# Substitutions in a minibinder against a bacterial cytochrome c domain-containing protein

The target was a bacterial cytochrome c domain-containing protein.

Target sequence: MQRLNGMFGLAALGWVASFSALPAAAQALNERLQTCAACHGEDGNSKMEKIPSLAGQPEFFVLNQLVLMRENVRQVEQMMSFVKDLKDEEIQGLAQHYAGLKPMPTDETVDPALVKRGAELAQRLRCASCHGDGLEGREQMPRLARQRIDYMFEAMQAFRDNRRSGADTAMTAVIVGVSDQDLLALAHYASTK

Starting binder sequence: SMTPERREEFKAFLLKVHMAQLRKLKRNGASRKELERVFNGFASVLRFVGADKEDIKELRKAI

This is the structural model for those sequences.
């Protein structure tokens, strides 16, 4: 009789163990989020030079980029130590988190003349055909609207000059031969959307 | 990349989550044109990491 009571106690402990597991998983993701926020902002809106805002980025853009960086397919030196040990579930959680945040205007100074020129260039280059009419992004295509000017300028230079490859070569082909001043104009325009 | 086994593991993860998203978009009433656009973008990501034609056939089952 006493050994049967011990076996019933084991069934009850199984339920308690289930509750204990949930807080540990949530704590791990929260620690990752605090680490990311140190550079990308508590609200996902970066105030650091050349560090992108992640607020409102499409979930599958963030997911894909985190996998590519973790697997060293996309090399971003500042990010590598922070992404190398991310689990698949943590990548999914981070991607979902940032997709739900509200993008805010950059804290950078916007030049109205460059915005006007950038609007004309963006129409000729058909940026909206991939990034959406408000440059809000979609699925694997990033939001450009409200992104940091310095980040977008440097990223476009890297694509144009073959220092960065994406999932395909579409961005490189779109901006081939575009001058630095015109890339800067595009970045000013996109930041205002 | 790391080992061939690790490469296959993360390709499998990407394929799984991309298929789940396409199925979700279809259930939520995405148009045929939208599904094909997202499929083509996901296929491009998969090919970039070394997915073959059989992996892309698998992805297409989701639309």
């Amino acid at each position: 009789m006493q050994r049967l009571n011990g076996m019933f106690g084991l069934a009850a402990l199984g339920w308690v163990a289930s509750f204990s597991a949930l807080p540990a998983a949530a704590q791990a993701l929260n620690e990752r989020l605090q680490t990311c926020a140190a550079c990308h902002g508590e609200d996902g809106n970066s105030k650091m030079e050349k560090i992108p805002s992640l607020a409102g980025q499409p979930e599958f853009f963030v997911l894909n980029q985190l996998v590519l960086m973790r697997e060293n397919v996309r090399q971003v030196e500042q990010m590598m130590s922070f992404v190398k040990d991310l689990k698949d579930e943590e990548i999914q959680g981070l991607a979902q988190h940032y997709a739900g945040l509200k993008p805010m205007p950059t804290d950078e100074t916007v030049d109205p003349a460059l915005v006007k020129r950038g609007a004309e260039l963006a129409q000729r280059l058909r940026c909206a055909s991939c990034h959406g009419d408000g440059l809000e992004g979609r699925e694997q295509m990033p939001r450009l609207a409200r992104q940091r000017i310095d980040y977008m300028f440097e990223a476009m230079q890297a694509f144009r000059d073959n220092r960065r490859s994406g999932a395909d070569t579409a961005m490189t082909a779109v901006i081939v031969g575009v001058s630095d001043q015109d890339l800067l104009a595009l970045a000013h325009y996109a930041s205002t959307k | 990349s790391m080992t061939p086994e690790r490469r296959e593991e993360f390709k499998a993860f990407l394929l799984k989550v991309h298929m789940a998203q396409l199925r979700k978009l279809k259930r939520n009433g995405a148009s045929r044109k939208e599904l094909e656009r997202v499929f083509n973008g996901f296929a491009s990501v998969l090919r970039f990491v070394g997915a073959d034609k059989e992996d892309i056939k698998e992805l297409r089952k989701a639309i």

All structures and outcomes here were computed, not measured by experiment.

## 1. Positions 13 and 48

Changing phenylalanine 13 to histidine and phenylalanine 48 to tyrosine in the binder greatly weakened predicted binding. Phe13 had rested on the target's Val67, Asp88 and Gln92, and Phe48 on a patch including its Leu68 and Val73. The variant could not be placed reliably, perhaps because more polar rings suited these partly hydrophobic surfaces poorly.

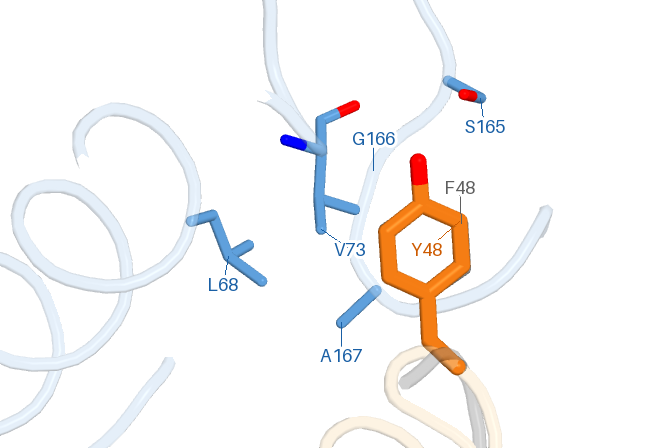
Phenylalanine 48 (gray) to tyrosine (orange), overlaid on the earlier pose, with target Leu68, Val73 and Ala167 in blue. Throughout, dashed lines are the polar contacts of just the one model drawn; the text counts only contacts that most of the models share.

## 2. Positions 18 and 44

Predicted binding with histidine 18 to threonine and serine 44 to phenylalanine worsened sharply. His18 had hydrogen-bonded to the target's Asn64, and Ser44 to the backbone of its Ala167. No dependable pose emerged, but threonine was probably too short for the first bond, and a phenylalanine side chain could not make the second.

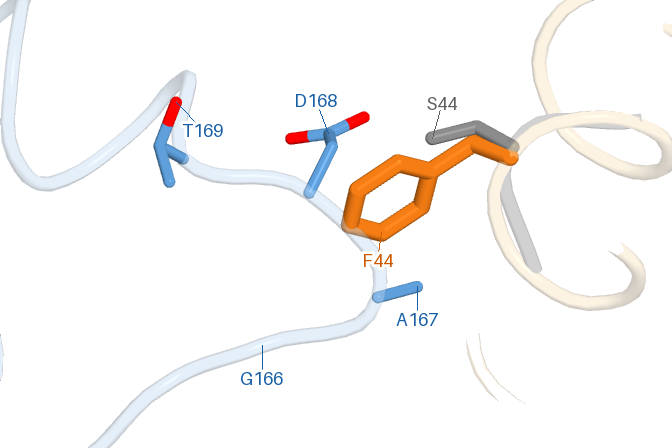
Serine 44 to phenylalanine, overlaid on the earlier pose beside target Ala167 and Asp168.

## 3. Positions 18 and 37

Carrying histidine 18 to serine and arginine 37 to glutamine, the binder was severely impaired in modelled binding. Glutamine removed a positive charge that had sat near target Arg138, but losing the His18 ring may have outweighed any relief. The new contacts remained uncertain.

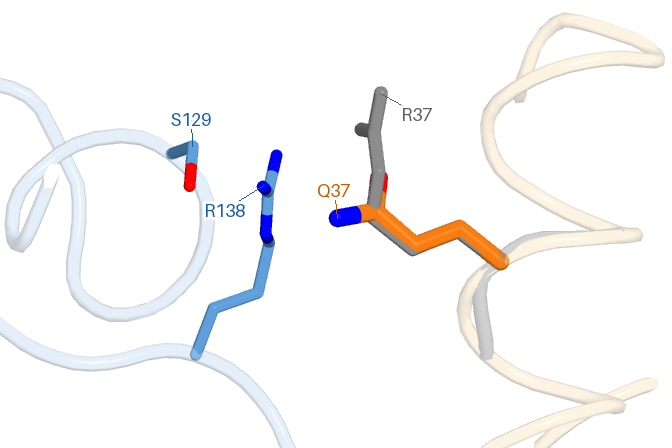
Arginine 37 to glutamine, overlaid on the earlier pose beside target Ser129 and Arg138.

## 4. Positions 37 and 38

The variant with arginine 37 to phenylalanine and valine 38 to serine was predicted to bind more strongly than the starting design. On the second helix, Phe37 lay against the target's Cys130 and Arg138, plausibly replacing charge repulsion with packing. Ser38 only grazed target Glu139, where valine had packed. Both substitutions were carried forward.

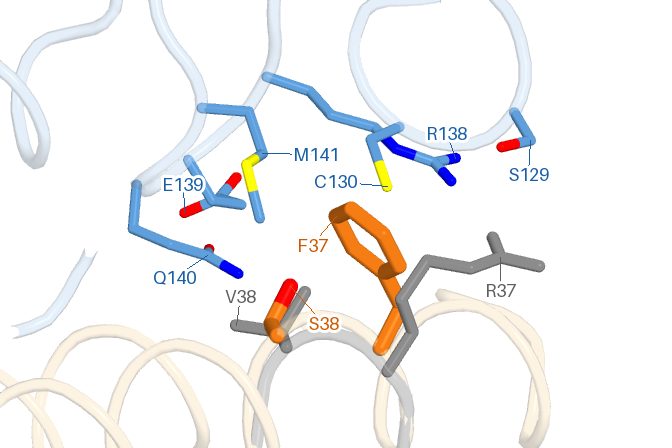
Arginine 37 to phenylalanine and valine 38 to serine, near target Cys130, Arg138 and Glu139.

## 5. Positions 13 and 42

In predicted binding, phenylalanine 13 to lysine with phenylalanine 42 to tryptophan was a large step backward from the best design so far. No trustworthy complex resulted. Lysine would have brought charge toward target Val67, while tryptophan may have crowded the space Phe42 had filled against target Phe60, Glu139 and Gln140.

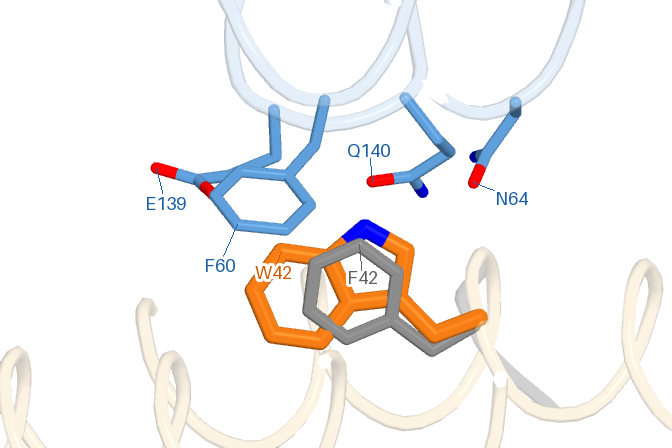
Phenylalanine 42 to tryptophan, overlaid on the earlier pose beside target Phe60, Glu139 and Gln140.

## 6. Positions 13 and 44

Changing phenylalanine 13 to arginine and serine 44 to valine greatly weakened computed binding. The binder's placement was unresolved, though arginine presumably matched target Val67 poorly, and valine lacked the hydroxyl that had bonded to target Ala167.

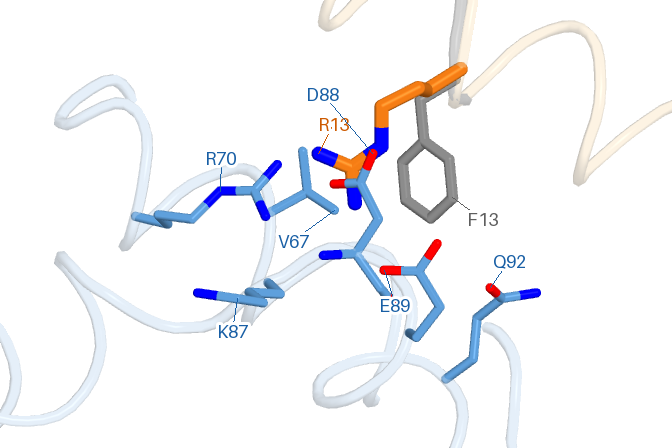
Phenylalanine 13 to arginine, overlaid on the earlier pose beside target Val67, Asp88 and Gln92.

## 7. Positions 18 and 42

Modelled binding with histidine 18 to phenylalanine and phenylalanine 42 to tryptophan fell steeply. Phenylalanine kept a ring but lacked the nitrogens for bonding to target Asn64, and tryptophan added bulk near target Phe60. Without a reliable pose, either remained a possible cause.

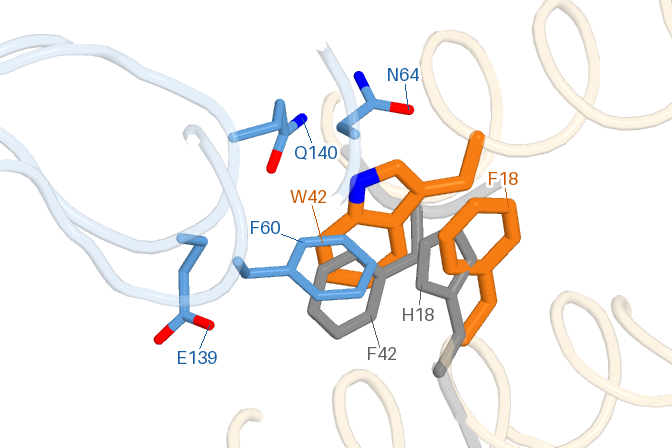
Histidine 18 to phenylalanine and phenylalanine 42 to tryptophan, near target Phe60 and Asn64.

## 8. Positions 37 and 48

With phenylalanine 37 to serine and phenylalanine 48 to glutamine, the binder was heavily impaired in predicted binding. One ring had covered the target's Cys130 and Arg138, the other its Leu68 and Val73. The polar replacements probably surrendered that packing, although no credible arrangement was obtained.

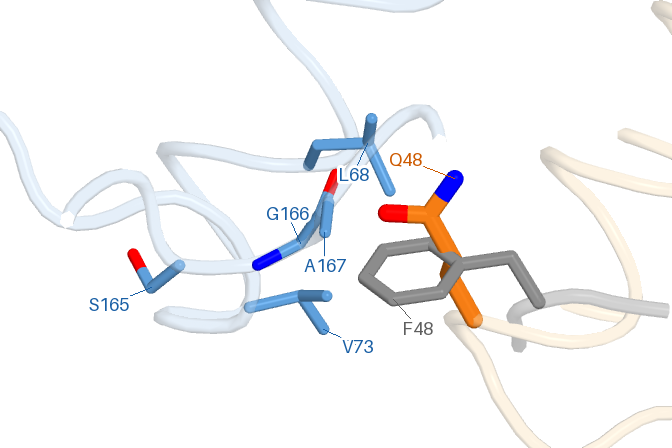
Phenylalanine 48 to glutamine, near target Leu68, Val73 and Ala167.

## 9. Positions 10 and 44

The variant with phenylalanine 10 to valine and serine 44 to asparagine was predicted to bind far more strongly than the best design so far. Val10 kept contact with target Glu71 but not Val67, and Asn44 gave up the bond to target Ala167, merely brushing Asp168.

Elsewhere, the binder's Phe37 gained a backbone hydrogen bond to target Gln140, and its Val45 replaced Phe48 against target Leu68. The local losses did not explain the gain, which may have reflected better seating of the helices. Both substitutions were kept.

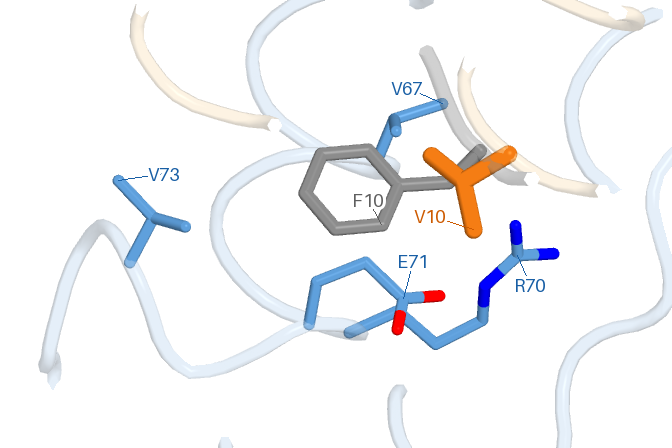
Phenylalanine 10 to valine, near target Val67 and Glu71.

## 10. Positions 21 and 41

For computed binding, glutamine 21 to tyrosine with glycine 41 to threonine was a step backward. Tyr21 preserved the contacts with target Phe60 and Glu139, including the hydrogen bond. Thr41 scarcely reached target Gln140, yet the binder's Phe37 and Phe42 both lost contacts there, suggesting that the added bulk disturbed the fit against this loop.

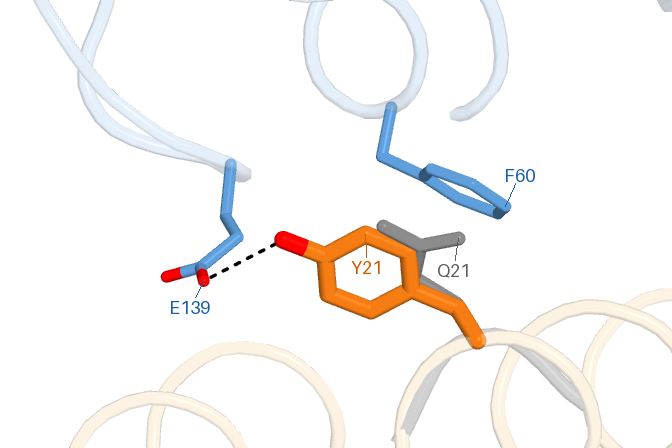
Glutamine 21 to tyrosine, near target Phe60 and Glu139.

## 11. Positions 14 and 37

Changing leucine 14 to tyrosine and phenylalanine 37 to histidine weakened predicted binding. Tyr14 stayed on target Val67 and hydrogen-bonded to Asn64, but the binder's His18 lost its own bond to that residue. His37 met target Arg138 instead of Cys130, Gln140 and Met141. The new contacts apparently failed to repay those displaced.

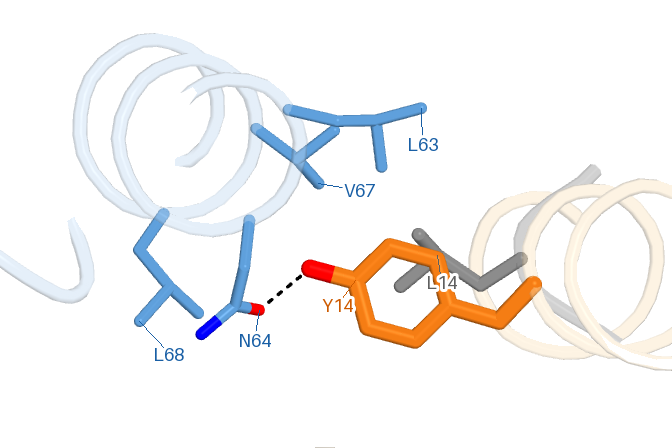
Leucine 14 to tyrosine, near target Asn64 and Val67.

## 12. Positions 14 and 18

Expected binding with leucine 14 to methionine and histidine 18 to isoleucine worsened greatly. Met14 touched more of the target helix, and Ile18 still met target Phe60. However, the hydrogen bonds from binder positions 18 and 21 to target Asn64 and Glu139 disappeared, and extra hydrophobic contact seemed no substitute.

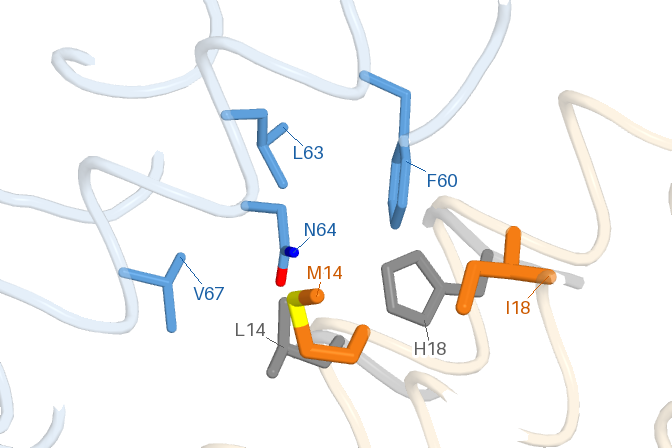
Leucine 14 to methionine and histidine 18 to isoleucine, near target Phe60, Leu63, Asn64 and Val67.

## 13. Positions 13 and 48

Carrying phenylalanine 13 to serine and phenylalanine 48 to leucine, the binder was much poorer in modelled binding. Ser13 hardly reached target Val67 and left Asp88 and Gln92, while Leu48 retained only target Gly166. The binder shifted, as though the two rings had helped hold it in register.

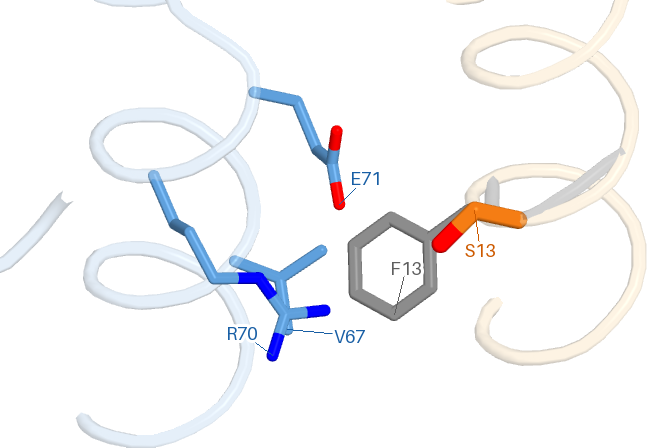
Phenylalanine 13 to serine, with the old binder overlaid on the new pose near target Val67, Arg70 and Glu71.

## 14. Positions 18 and 49

The variant with histidine 18 to methionine and valine 49 to arginine was predicted to bind far more weakly than the best design so far. Met18 touched target Phe60 without bonding to Asn64, and the binder's Gln21 again lost target Glu139. Arg49 packed against target Leu68, which valine had only skimmed, possibly at the cost of placing charge on a hydrophobic surface.

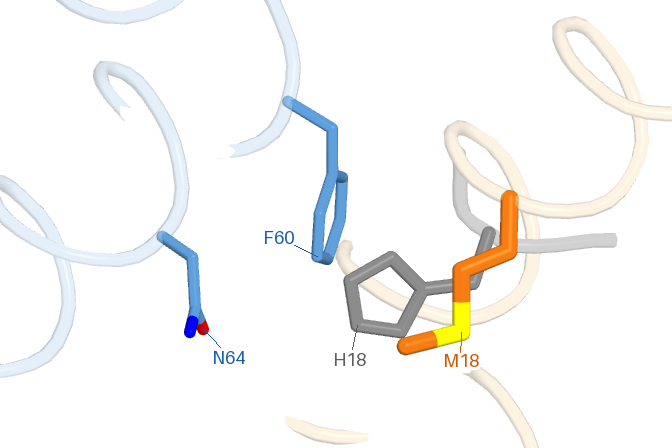
Histidine 18 to methionine, near target Phe60 and Asn64.

## 15. Positions 21 and 48

In predicted binding, glutamine 21 to glutamate with phenylalanine 48 to methionine was neither a clear gain nor a loss. Glu21 kept its packing but exchanged a hydrogen bond with target Glu139 for a like-charge pairing. Met48 lay on target Leu68, Gly166 and Ala167, apparently a workable replacement for the ring, though opposing effects could have cancelled. Neither substitution was kept.

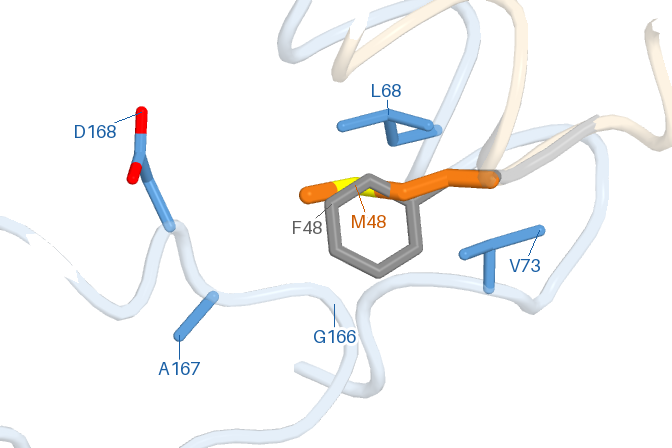
Phenylalanine 48 to methionine, near target Leu68, Gly166 and Ala167.

## 16. Positions 13 and 25

Changing phenylalanine 13 to histidine and leucine 25 to histidine sharply weakened computed binding. The original side chains had leaned on target Val67 and Glu139, respectively. No convincing pose was found, but the result was consistent with a preference for hydrophobic packing at position 13.

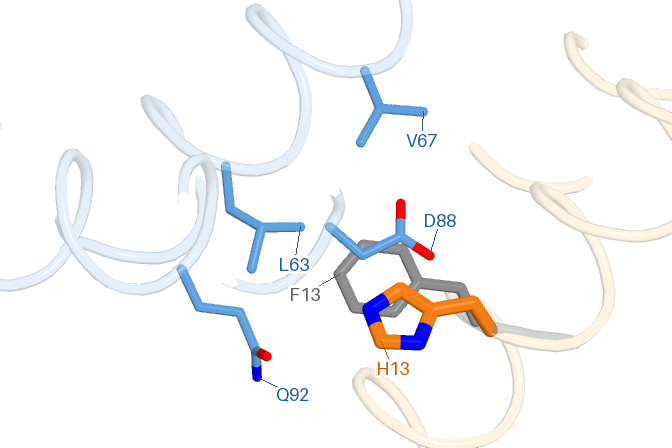
Phenylalanine 13 to histidine, overlaid on the earlier pose beside target Val67, Asp88 and Gln92.

## 17. Positions 16 and 38

Predicted binding with lysine 16 to arginine and serine 38 to valine held about level, and neither was carried forward. Position 16 made no lasting contact either way, while Val38 restored packing on target Glu139. This hinted that the gain in variant 4 owed more to Phe37 than to Ser38.

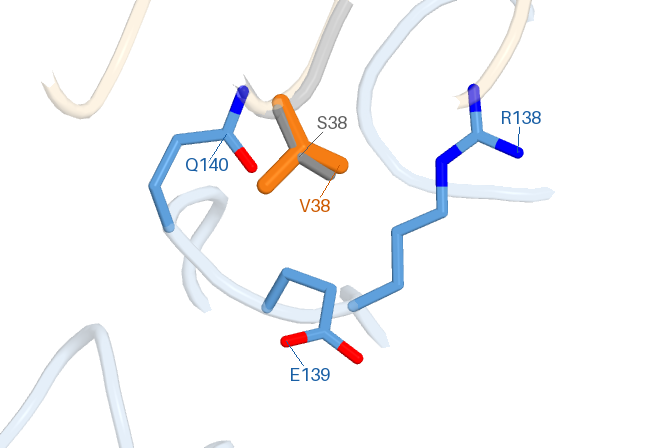
Serine 38 to valine, near target Arg138, Glu139 and Gln140.

## 18. Positions 10 and 38

With valine 10 to methionine and serine 38 to arginine, the binder was greatly impaired in modelled binding. Met10 added contacts with target Val67 and Val73, and Arg38 formed a salt bridge with target Glu139. Yet the binder's Leu25 lost Glu139, and its Phe37 lost target Gln140 and Met141, suggesting that the longer side chains disrupted the fit along that loop.

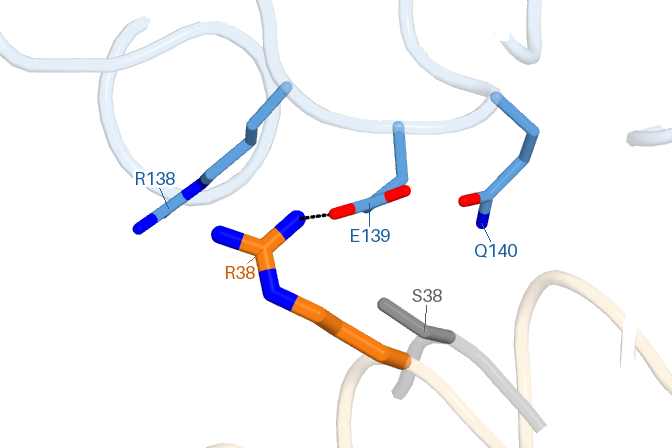
Serine 38 to arginine, near target Arg138, Glu139 and Gln140.

## What the predictions favored

Variant 9 was the best overall, with far stronger predicted binding than the start. It combined phenylalanine 10 to valine, arginine 37 to phenylalanine, valine 38 to serine and serine 44 to asparagine.

Final binder sequence: SMTPERREEVKAFLLKVHMAQLRKLKRNGASRKELEFSFNGFANVLRFVGADKEDIKELRKAI

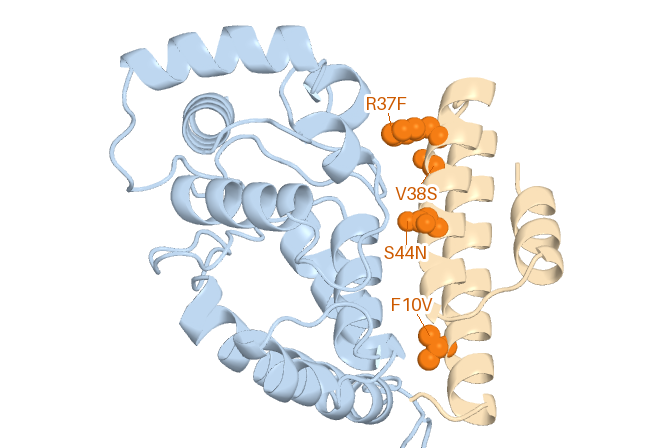
The final complex, with the target pale blue, the binder pale orange and the substituted side chains as orange spheres.

Because substitutions came in pairs, preferences at single positions remained inferences. On the binder's first helix, the predictions favored a hydrophobic ring at 13 against target Val67, and histidine at 18, touching target Phe60 and bonding to Asn64. Every variant replacing either fared far worse.

On the second helix, they favored phenylalanine at 37 against target Cys130 and Met141, phenylalanine at 42 against target Phe60 and Gln140, and phenylalanine or possibly methionine at 48 beside target Gly166 and Ala167. The binder's Val10 and Asn44 were favored together, and position 38 accepted a compact serine or valine.

The changes to avoid were polar or charged residues at 13, loss of the His18 hydrogen bond, tryptophan at 42, and added bulk that won local contacts while loosening the fit against the target loop from Arg138 to Met141.